Designing a minibinder against very short patch repair endonuclease

A phenylalanine sits on a surface loop of very short patch repair endonuclease, a DNA repair enzyme, with several tryptophans and acidic residues nearby. This is the site for our helical binder of 73 residues. Every structure and every effect on binding here is a computer prediction, not a measurement.

Target sequence: MTDNLTPSQRSSTMSRIRSRDTRVEMMVRRALHFRGHRYRVNAGWLPGKPDIVFTKLRLVVFIDGDFWHGWRFESWSDKLAPYWREKIAGNLARDQRQKAALRLDGWGVLRIWEHEVEDDLAHCVARIERRLARLKLVVELRAQRFHTRRCGVNK

Starting binder: MEERLRRLFGAVMERMQKLPPRLFFRFGSRLFRRLRRFWRKESGGERLSREEREEYEAIVREMLPEVAEALAR

Computed backbone of the complex, before any changes:
């Protein structure tokens, strides 16, 4: 009849239009969880509502849809009527403003295209882990430098 | 990109833009997911094979009636 989709499947389809819980987002979240990472999701309190947030190390991760976020926009934007061209261009500009605002507030920002996740999930997870490791190292070096000053060795 | 493929892409985009925004985004996302491998190949400096051009065309021709049906509702 009308039920080729379960209620959950139908809701997931609508959520893909209205929310950030896409299939590729879940792939990244599951991989991070399996590897022992703790994070928050869909942080409405931050510019752009980042998909994944590492609060302690202050890293946000966006998983961007290719169409809506304008992957290679200059190569296909001429096929859009001015109204839609400005709408998608506005998304690109808003992405940059949100990145700048997050950085001014002390956040590291990593944006990953959904096609990159589909092509090589392990690589995307490695990019996130390398960024986390760099942030953790900075914290450890600052603590080490502070300890060295207290011990009379500074330089 | 071959002019024929550019015209076919333009044709489906023109029609999709007439859909309600929710459906435009749904069809647009699907179109991009299905065509991105060809665009990645071209951005890497490679030319599409004849088989790949035929696949590109088949994807667009498959989606055009789906968009037309959605517009009719």
């Amino acid at each position: 009849m009308t039920d080729n989709l379960t209620p959950s499947q139908r809701s997931s389809t609508m959520s893909r239009i209205r929310s950030r819980d896409t299939r590729v987002e879940m792939m990244v979240r599951r991989a991070l969880h399996f590897r022992g990472h703790r994070y928050r999701v869909n942080a409405g309190w931050l510019p752009g509502k980042p998909d994944i947030v590492f609060t302690k190390l202050r890293l946000v991760v966006f998983i961007d849809g290719d169409f809506w976020h304008g992957w290679r926009f200059e190569s296909w934007s001429d096929k859009l009527a001015p109204y839609w061209r400005e709408k998608i261009a506005g998304n690109l500009a808003r992405d940059q403003r949100q990145k700048a605002a997050l950085r001014l507030d002390g956040w590291g920002v990593l944006r990953i295209w959904e096609h990159e996740v589909e092509d090589d999930l392990a690589h995307c997870v490695a990019r996130i882990e390398r960024r986390l490791a760099r942030l953790k190292l900075v914290v450890e070096l600052r603590a080490q430098r502070f300890h060295t000053r207290r011990c009379g060795v500074n330089k | 990109m071959e002019e024929r493929l550019r015209r076919l892409f333009g044709a489906v985009m023109e029609r999709m833009q007439k859909l309600p925004p929710r459906l435009f985004f749904r069809f647009g996302s699907r179109l991009f997911r299905r065509l991105r491998r060809f665009w990645r190949k071209e951005s890497g400096g490679e030319r599409l094979s004849r088989e790949e051009r035929e696949e590109y065309e088949a994807i667009v021709r498959e989606m055009l009636p789906e968009v037309a049906e959605a517009l009719a509702r």

Each step makes several swaps in the running best, which at first is the starting binder. Swaps always refer to the binder, and target residues are marked as such.

I'm curious: does S43D/E52D leave the target held more firmly? S43, on helix 2, only grazes target R72, and E52, on helix 3, has no steady contact. Yes, the predicted grip is firmer, and this becomes the running best. D43 lies against target R72 and forms a salt bridge with it, while D52 stays out of contact. The new charge pair is the likely reason.

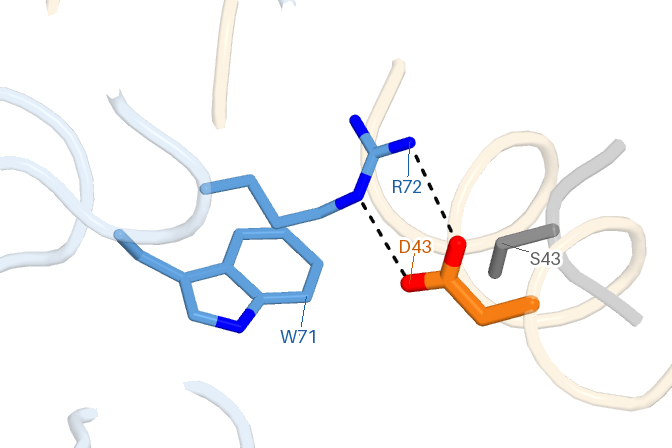
S43D beside target W71 and R72, with the old side chain gray, the new one orange and target residues blue. Here and below, any dashes link polar atoms that lie close in one sampled model; the description keeps to bonds found in a majority of the models.

Would ordering F32R/R40K give me a better binder? On helix 2, F32 rests on target D66, F67 and W76, while R40 touches target W71, hydrogen-bonds to H115 and pairs with D119. No, the prediction is far worse, so both swaps are dropped. No reliable bound structure emerges. Since lysine keeps the charge at 40, suspicion falls on placing a charged arginine among aromatic rings.

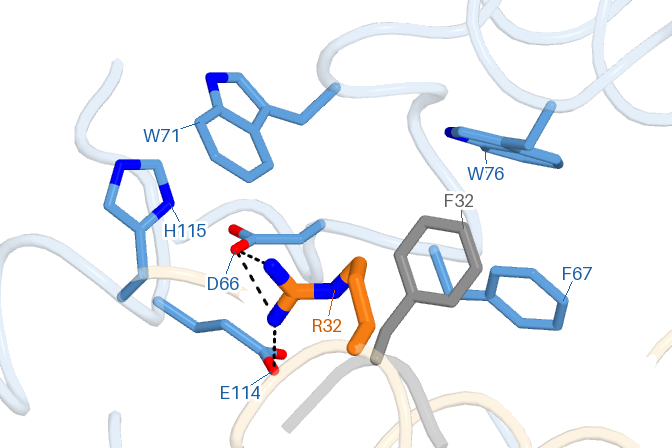
F32R with target F67, W76 and their neighbours.

Does R22D/F25P/G28A/R40K strengthen binding? R22, in the loop before helix 2, touches target I17. Within that helix, F25 lies on target I17, W68 and W84, G28 brushes target F67, and R40 holds target W71, H115 and D119. Yes, predicted binding strengthens, and all four swaps carry forward. P25 fits against target F67, W68 and W84, A28 meets F67, and binder F24 gains target L80. K40 keeps the salt bridge, D22 loses contact, and helix 1 gives up some packing. Compact nonpolar side chains may seat helix 2 better on the rings, though no swap can claim sole credit.

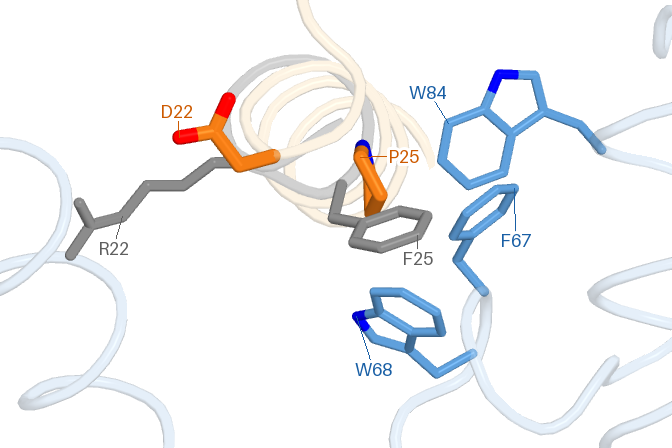
F25P and R22D near target F67, W68 and W84, with the old binder laid onto the new pose.

Does F9L/R30K hurt binding? F9, on helix 1, leans on target W76 and K79, whereas R30, on helix 2, has no steady partner. Yes, the modelled binding suffers, and the running best stands. Neither new residue makes lasting contact. Leucine probably falls short of the surface that the ring reaches.

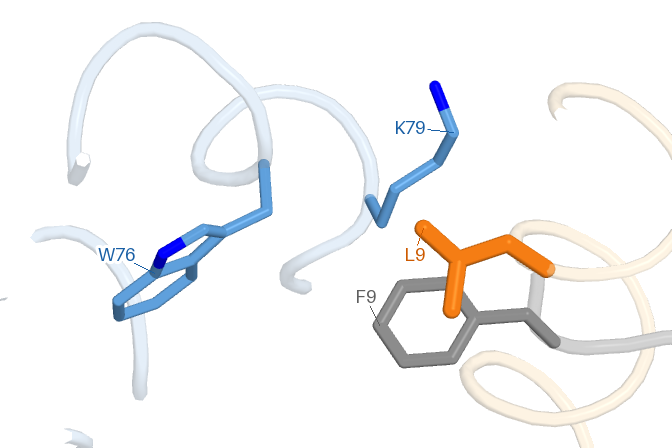
F9L beside target W76 and K79.

Any binding penalty from Q17L/K40V? Q17, on helix 1, hydrogen-bonds to the backbone of target K79 and A81 and lies against L80 and W84. K40 touches target W71 and H115 and pairs with D119. Yes, a large predicted penalty rules out the pair. The complex cannot be modelled with confidence. These nonpolar side chains can supply neither the hydrogen bonds nor the salt bridge, and either loss could matter.

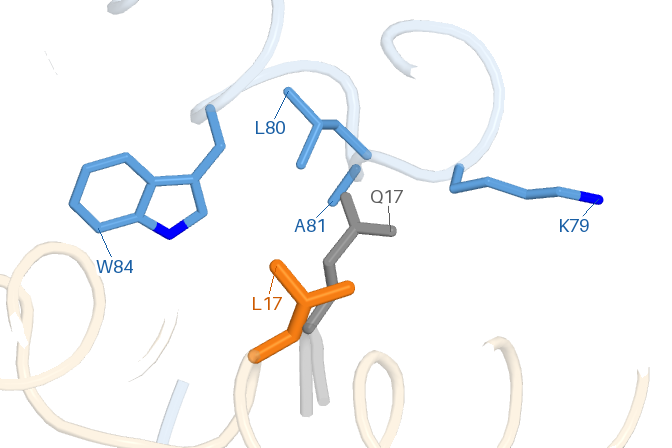
Q17L near target K79, L80, A81 and W84.

Would F9Y/D22V/R33Y/R73D hold the target more firmly? F9 lies on target W76 and K79, and R33, on helix 2, pairs with target D21 close to the like charge of R20. D22 and the terminal R73 have no steady contacts. No, the computed hold is weaker, and nothing is kept. Y9 retains its partners, V22 and D73 find none, and Y33 rests on target E118. Binder R36 loses its salt bridge to that glutamate and binder M13 leaves target K79, which may explain the decline.

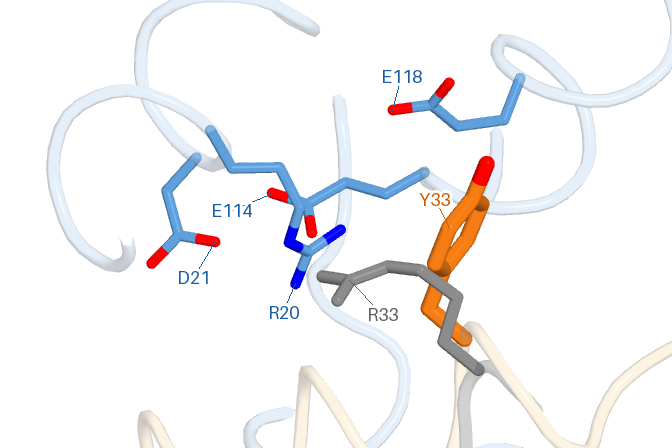
R33Y among target R20, D21, E114 and E118.

Is F24M/S29L a better binder to order? On helix 2, F24 spans target F67, L80 and W84, while S29 just skims F67. No, it is expected to bind far worse and is set aside. M24 misses target L80, although L29 touches target G65 and F67 and helix 1 gains some packing. A flexible methionine may fill this patch less well than a flat ring, but leucine could share the blame.

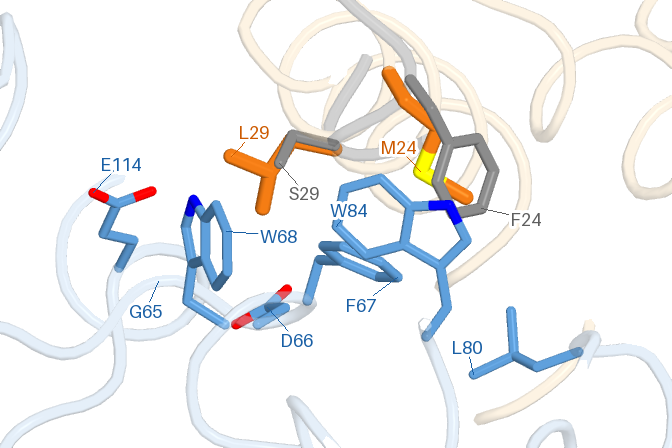
F24M and S29L with target G65, F67, L80 and W84.

Does F9W/D43E make binding stronger? F9 sits on target W76 and K79, and D43 both packs and pairs with target R72. No, predicted binding gets much weaker, so the running best stays. W9 loses target W76 and hardly reaches K79, E43 keeps only the salt bridge, and binder Q17 comes off target W84. The larger ring may fit poorly and disturb helix 1.

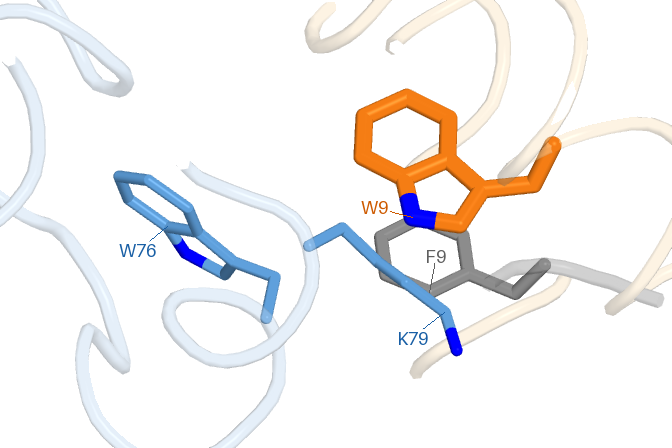
F9W beside target W76 and K79.

Does Q17K/R36K harm binding? Q17 hydrogen-bonds to the backbone of target K79 and A81. R36, on helix 2, lies on target W71 and H115 and pairs with both E118 and D119. Yes, the predicted harm is large, and both are discarded. K17 touches target L80 and A81 without those hydrogen bonds, K36 loses target D119, and binder P21, P25 and F32 each shed packing. Losing the glutamine's backbone anchor is a plausible cause, though it is not isolated.

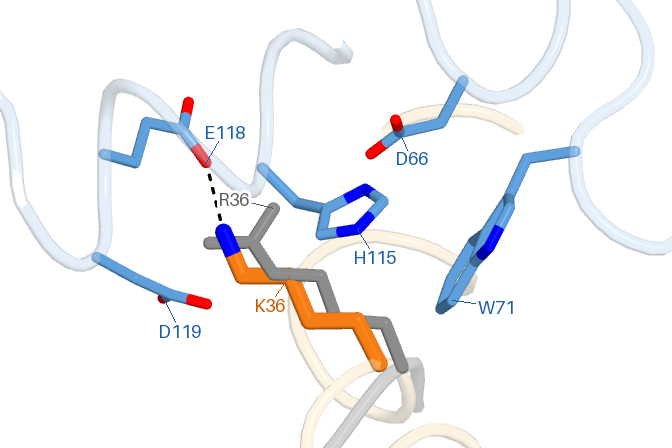
R36K near target W71, H115, E118 and D119.

Is there a penalty for F32Y/R36H? F32 contacts target D66, F67 and W76, and R36 bridges target E118 and D119. None is predicted, and no bonus either, so the running best is unchanged. Y32 keeps the same partners. H36 stays on target W71 and H115 and hydrogen-bonds to D119, which may make up for the lost salt bridges.

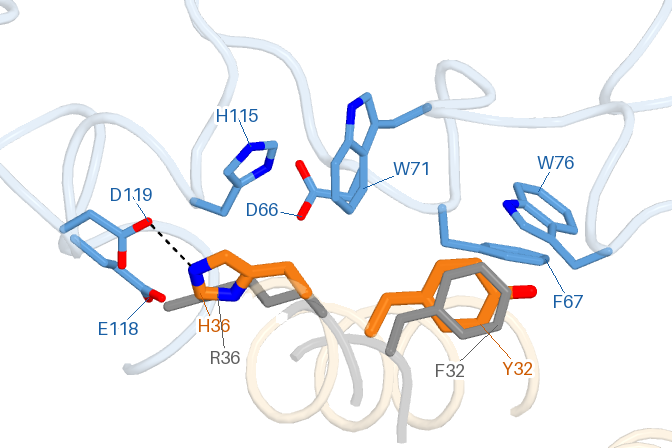
R36H and F32Y with target F67, W71, W76, H115 and D119.

I wonder whether R30Y/F32M/R33V/R36N tightens the grip? Along helix 2, R30 is free, F32 lies on target D66, F67 and W76, R33 pairs with target D21, and R36 with target E118 and D119. No, the modelled grip is about as firm, and these swaps are not adopted. Y30 reaches target I17 and R20, M32 keeps F67 and W76, V33 nestles among R20, D66, E114, H115 and E118, and N36 hydrogen-bonds to W71. Binder S29 gains hydrogen bonds, while binder K40 and D43 lose packing. Gains and losses seem to cancel.

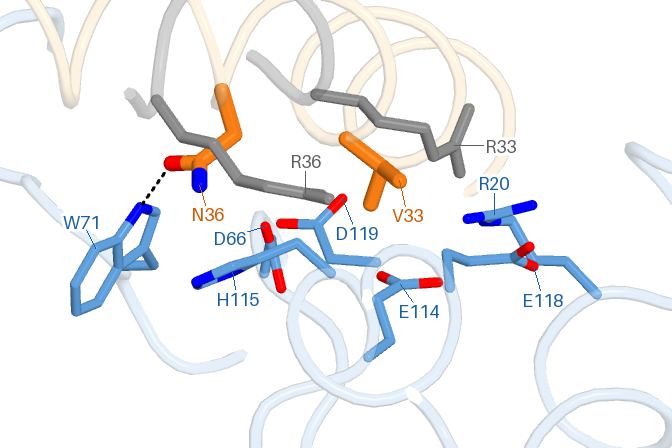
R33V and R36N among target R20, W71, E114, H115 and E118.

Would ordering F24M/F32A/R33K/D43A get me a better binder? F24 and F32 both rest on target F67, R33 pairs with target D21, and D43 with target R72. No, the forecast is far worse, and the set is dropped. No trustworthy placement is found. Removing both rings along with a salt bridge probably strips away too much.

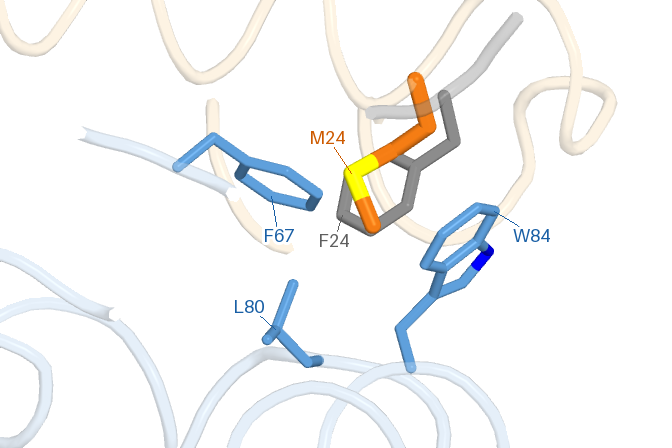
F24M near target F67, L80 and W84.

Does L23S/W39D strengthen binding? On helix 2, L23 has no steady target contact, and W39 lies against target W71 and R72. No, computed binding weakens sharply, and neither swap stays. S23 remains out of contact. D39 keeps both partners and adds a salt bridge to target R72, yet binder P21 leaves target W84 and binder F32 leaves target D66. A charge pair may not replace tryptophan's broad surface, or losing leucine may unsettle the binder itself.

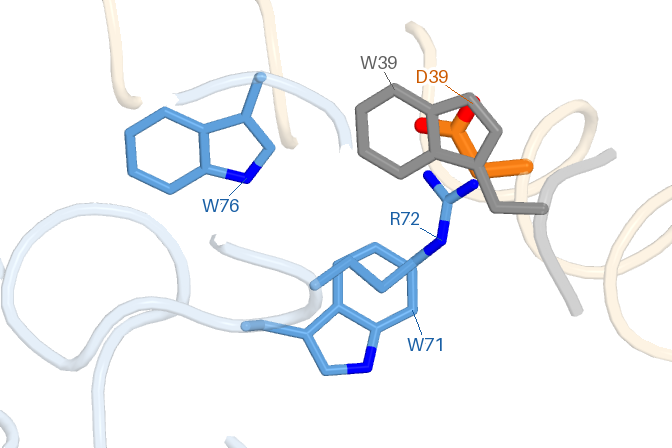
W39D beside target W71, R72 and W76.

Does F9I/G10Q/R36G/D43Y hurt? On helix 1, F9 contacts target W76 and K79, and G10 grazes K79. R36 pairs with target E118 and D119, and D43 with target R72. Yes, predicted binding is badly hurt, and the running best holds. The binder shifts, with I9 and Q10 out of contact and G36 scarcely reaching target W71 and H115. Y43 touches target W71, R72 and S75, but such new contacts apparently cannot replace the lost ring and salt bridges.

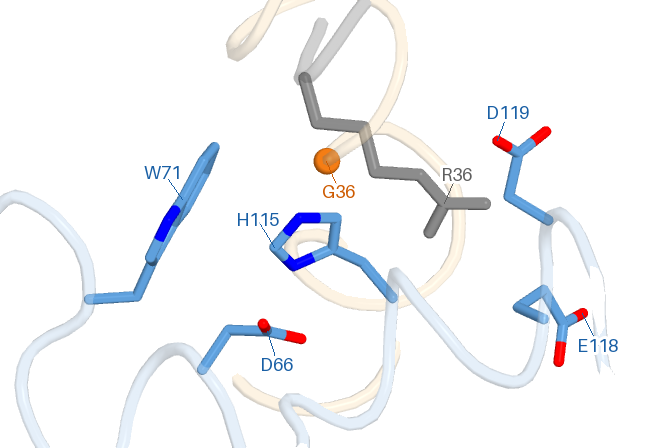
R36G near target W71, H115, E118 and D119.

Any cost to M13S/F24H/R26S/R33F? M13, on helix 1, touches target K79. On helix 2, F24 spans target F67, L80 and W84, R26 brushes target R18, and R33 pairs with target D21. Yes, the expected cost is heavy, so all are rejected. The binder has no dependable position to inspect. Polar replacements at 13 and 24 plausibly weaken the hydrophobic face.

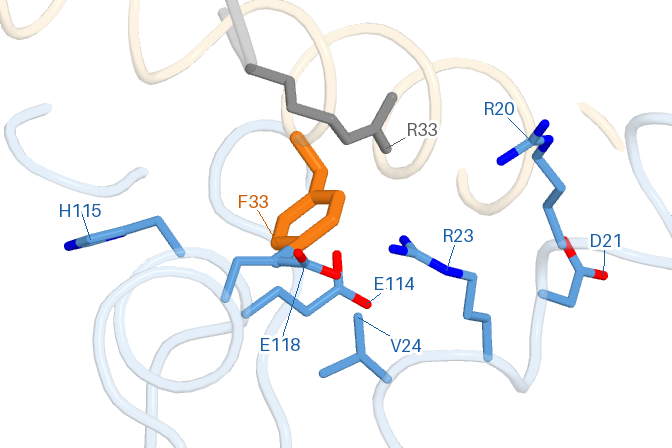
R33F near target R20, D21, E114 and E118.

Does S29I/S49T leave the target more firmly bound? S29 only skims target F67, and S49, in the loop after helix 2, has no steady contact. Yes, more firmly by prediction, and this becomes the running best. I29 packs against target F67, while T49 stays clear. Added nonpolar contact is the likely benefit. Leucine also reached that ring but lost alongside F24M, so either its shape or its companion swap may explain the difference.

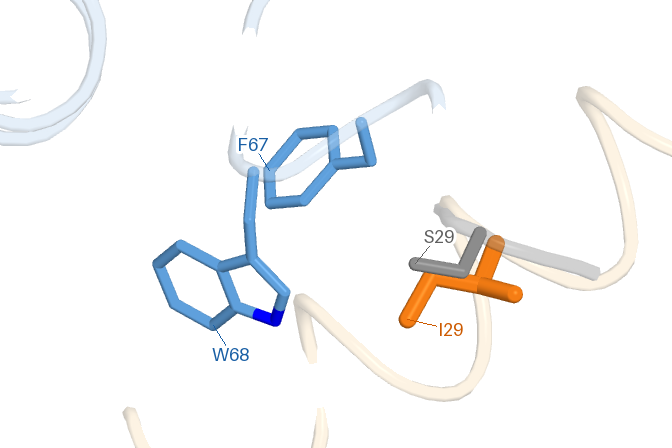
S29I beside target F67 and W68.

The overall best carries R22D/F25P/G28A/S29I/R40K/S43D/S49T/E52D. It is predicted to bind far better than the start, with a confidently modelled interface.

Final binder: MEERLRRLFGAVMERMQKLPPDLFPRFAIRLFRRLRRFWKKEDGGERLTREDREEYEAIVREMLPEVAEALAR

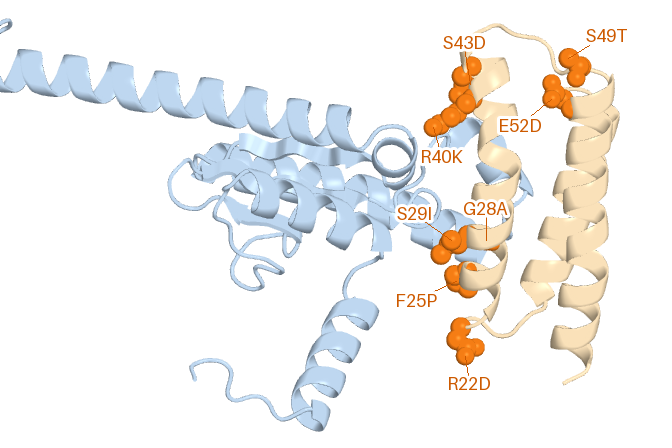
The whole final complex, with the target pale blue, the binder pale orange and side chains that differ from the start as orange spheres.

The predictions favor a nonpolar face on helix 2 around target F67, extending to W68, W76, L80 and W84. That means phenylalanine at binder position 24, compact proline and alanine at 25 and 28, isoleucine at 29, and a large uncharged residue at 32, where tyrosine and methionine also appear tolerated. On helix 1, they favor phenylalanine at 9 against target W76 and K79, and glutamine at 17 to hydrogen-bond with the target backbone.

Farther along helix 2, they favor tryptophan at 39 against target W71 and R72, a positive charge at 40 for target D119, and aspartate at 43 for target R72. Position 36 suits arginine, though histidine and asparagine each hold level in combination with other swaps. Avoid replacing the rings at 9, 24 and 39, putting a charge or a tiny side chain at 32, or giving up the hydrogen bonds at 17. Because the swaps always come in groups, each of these preferences remains an inference.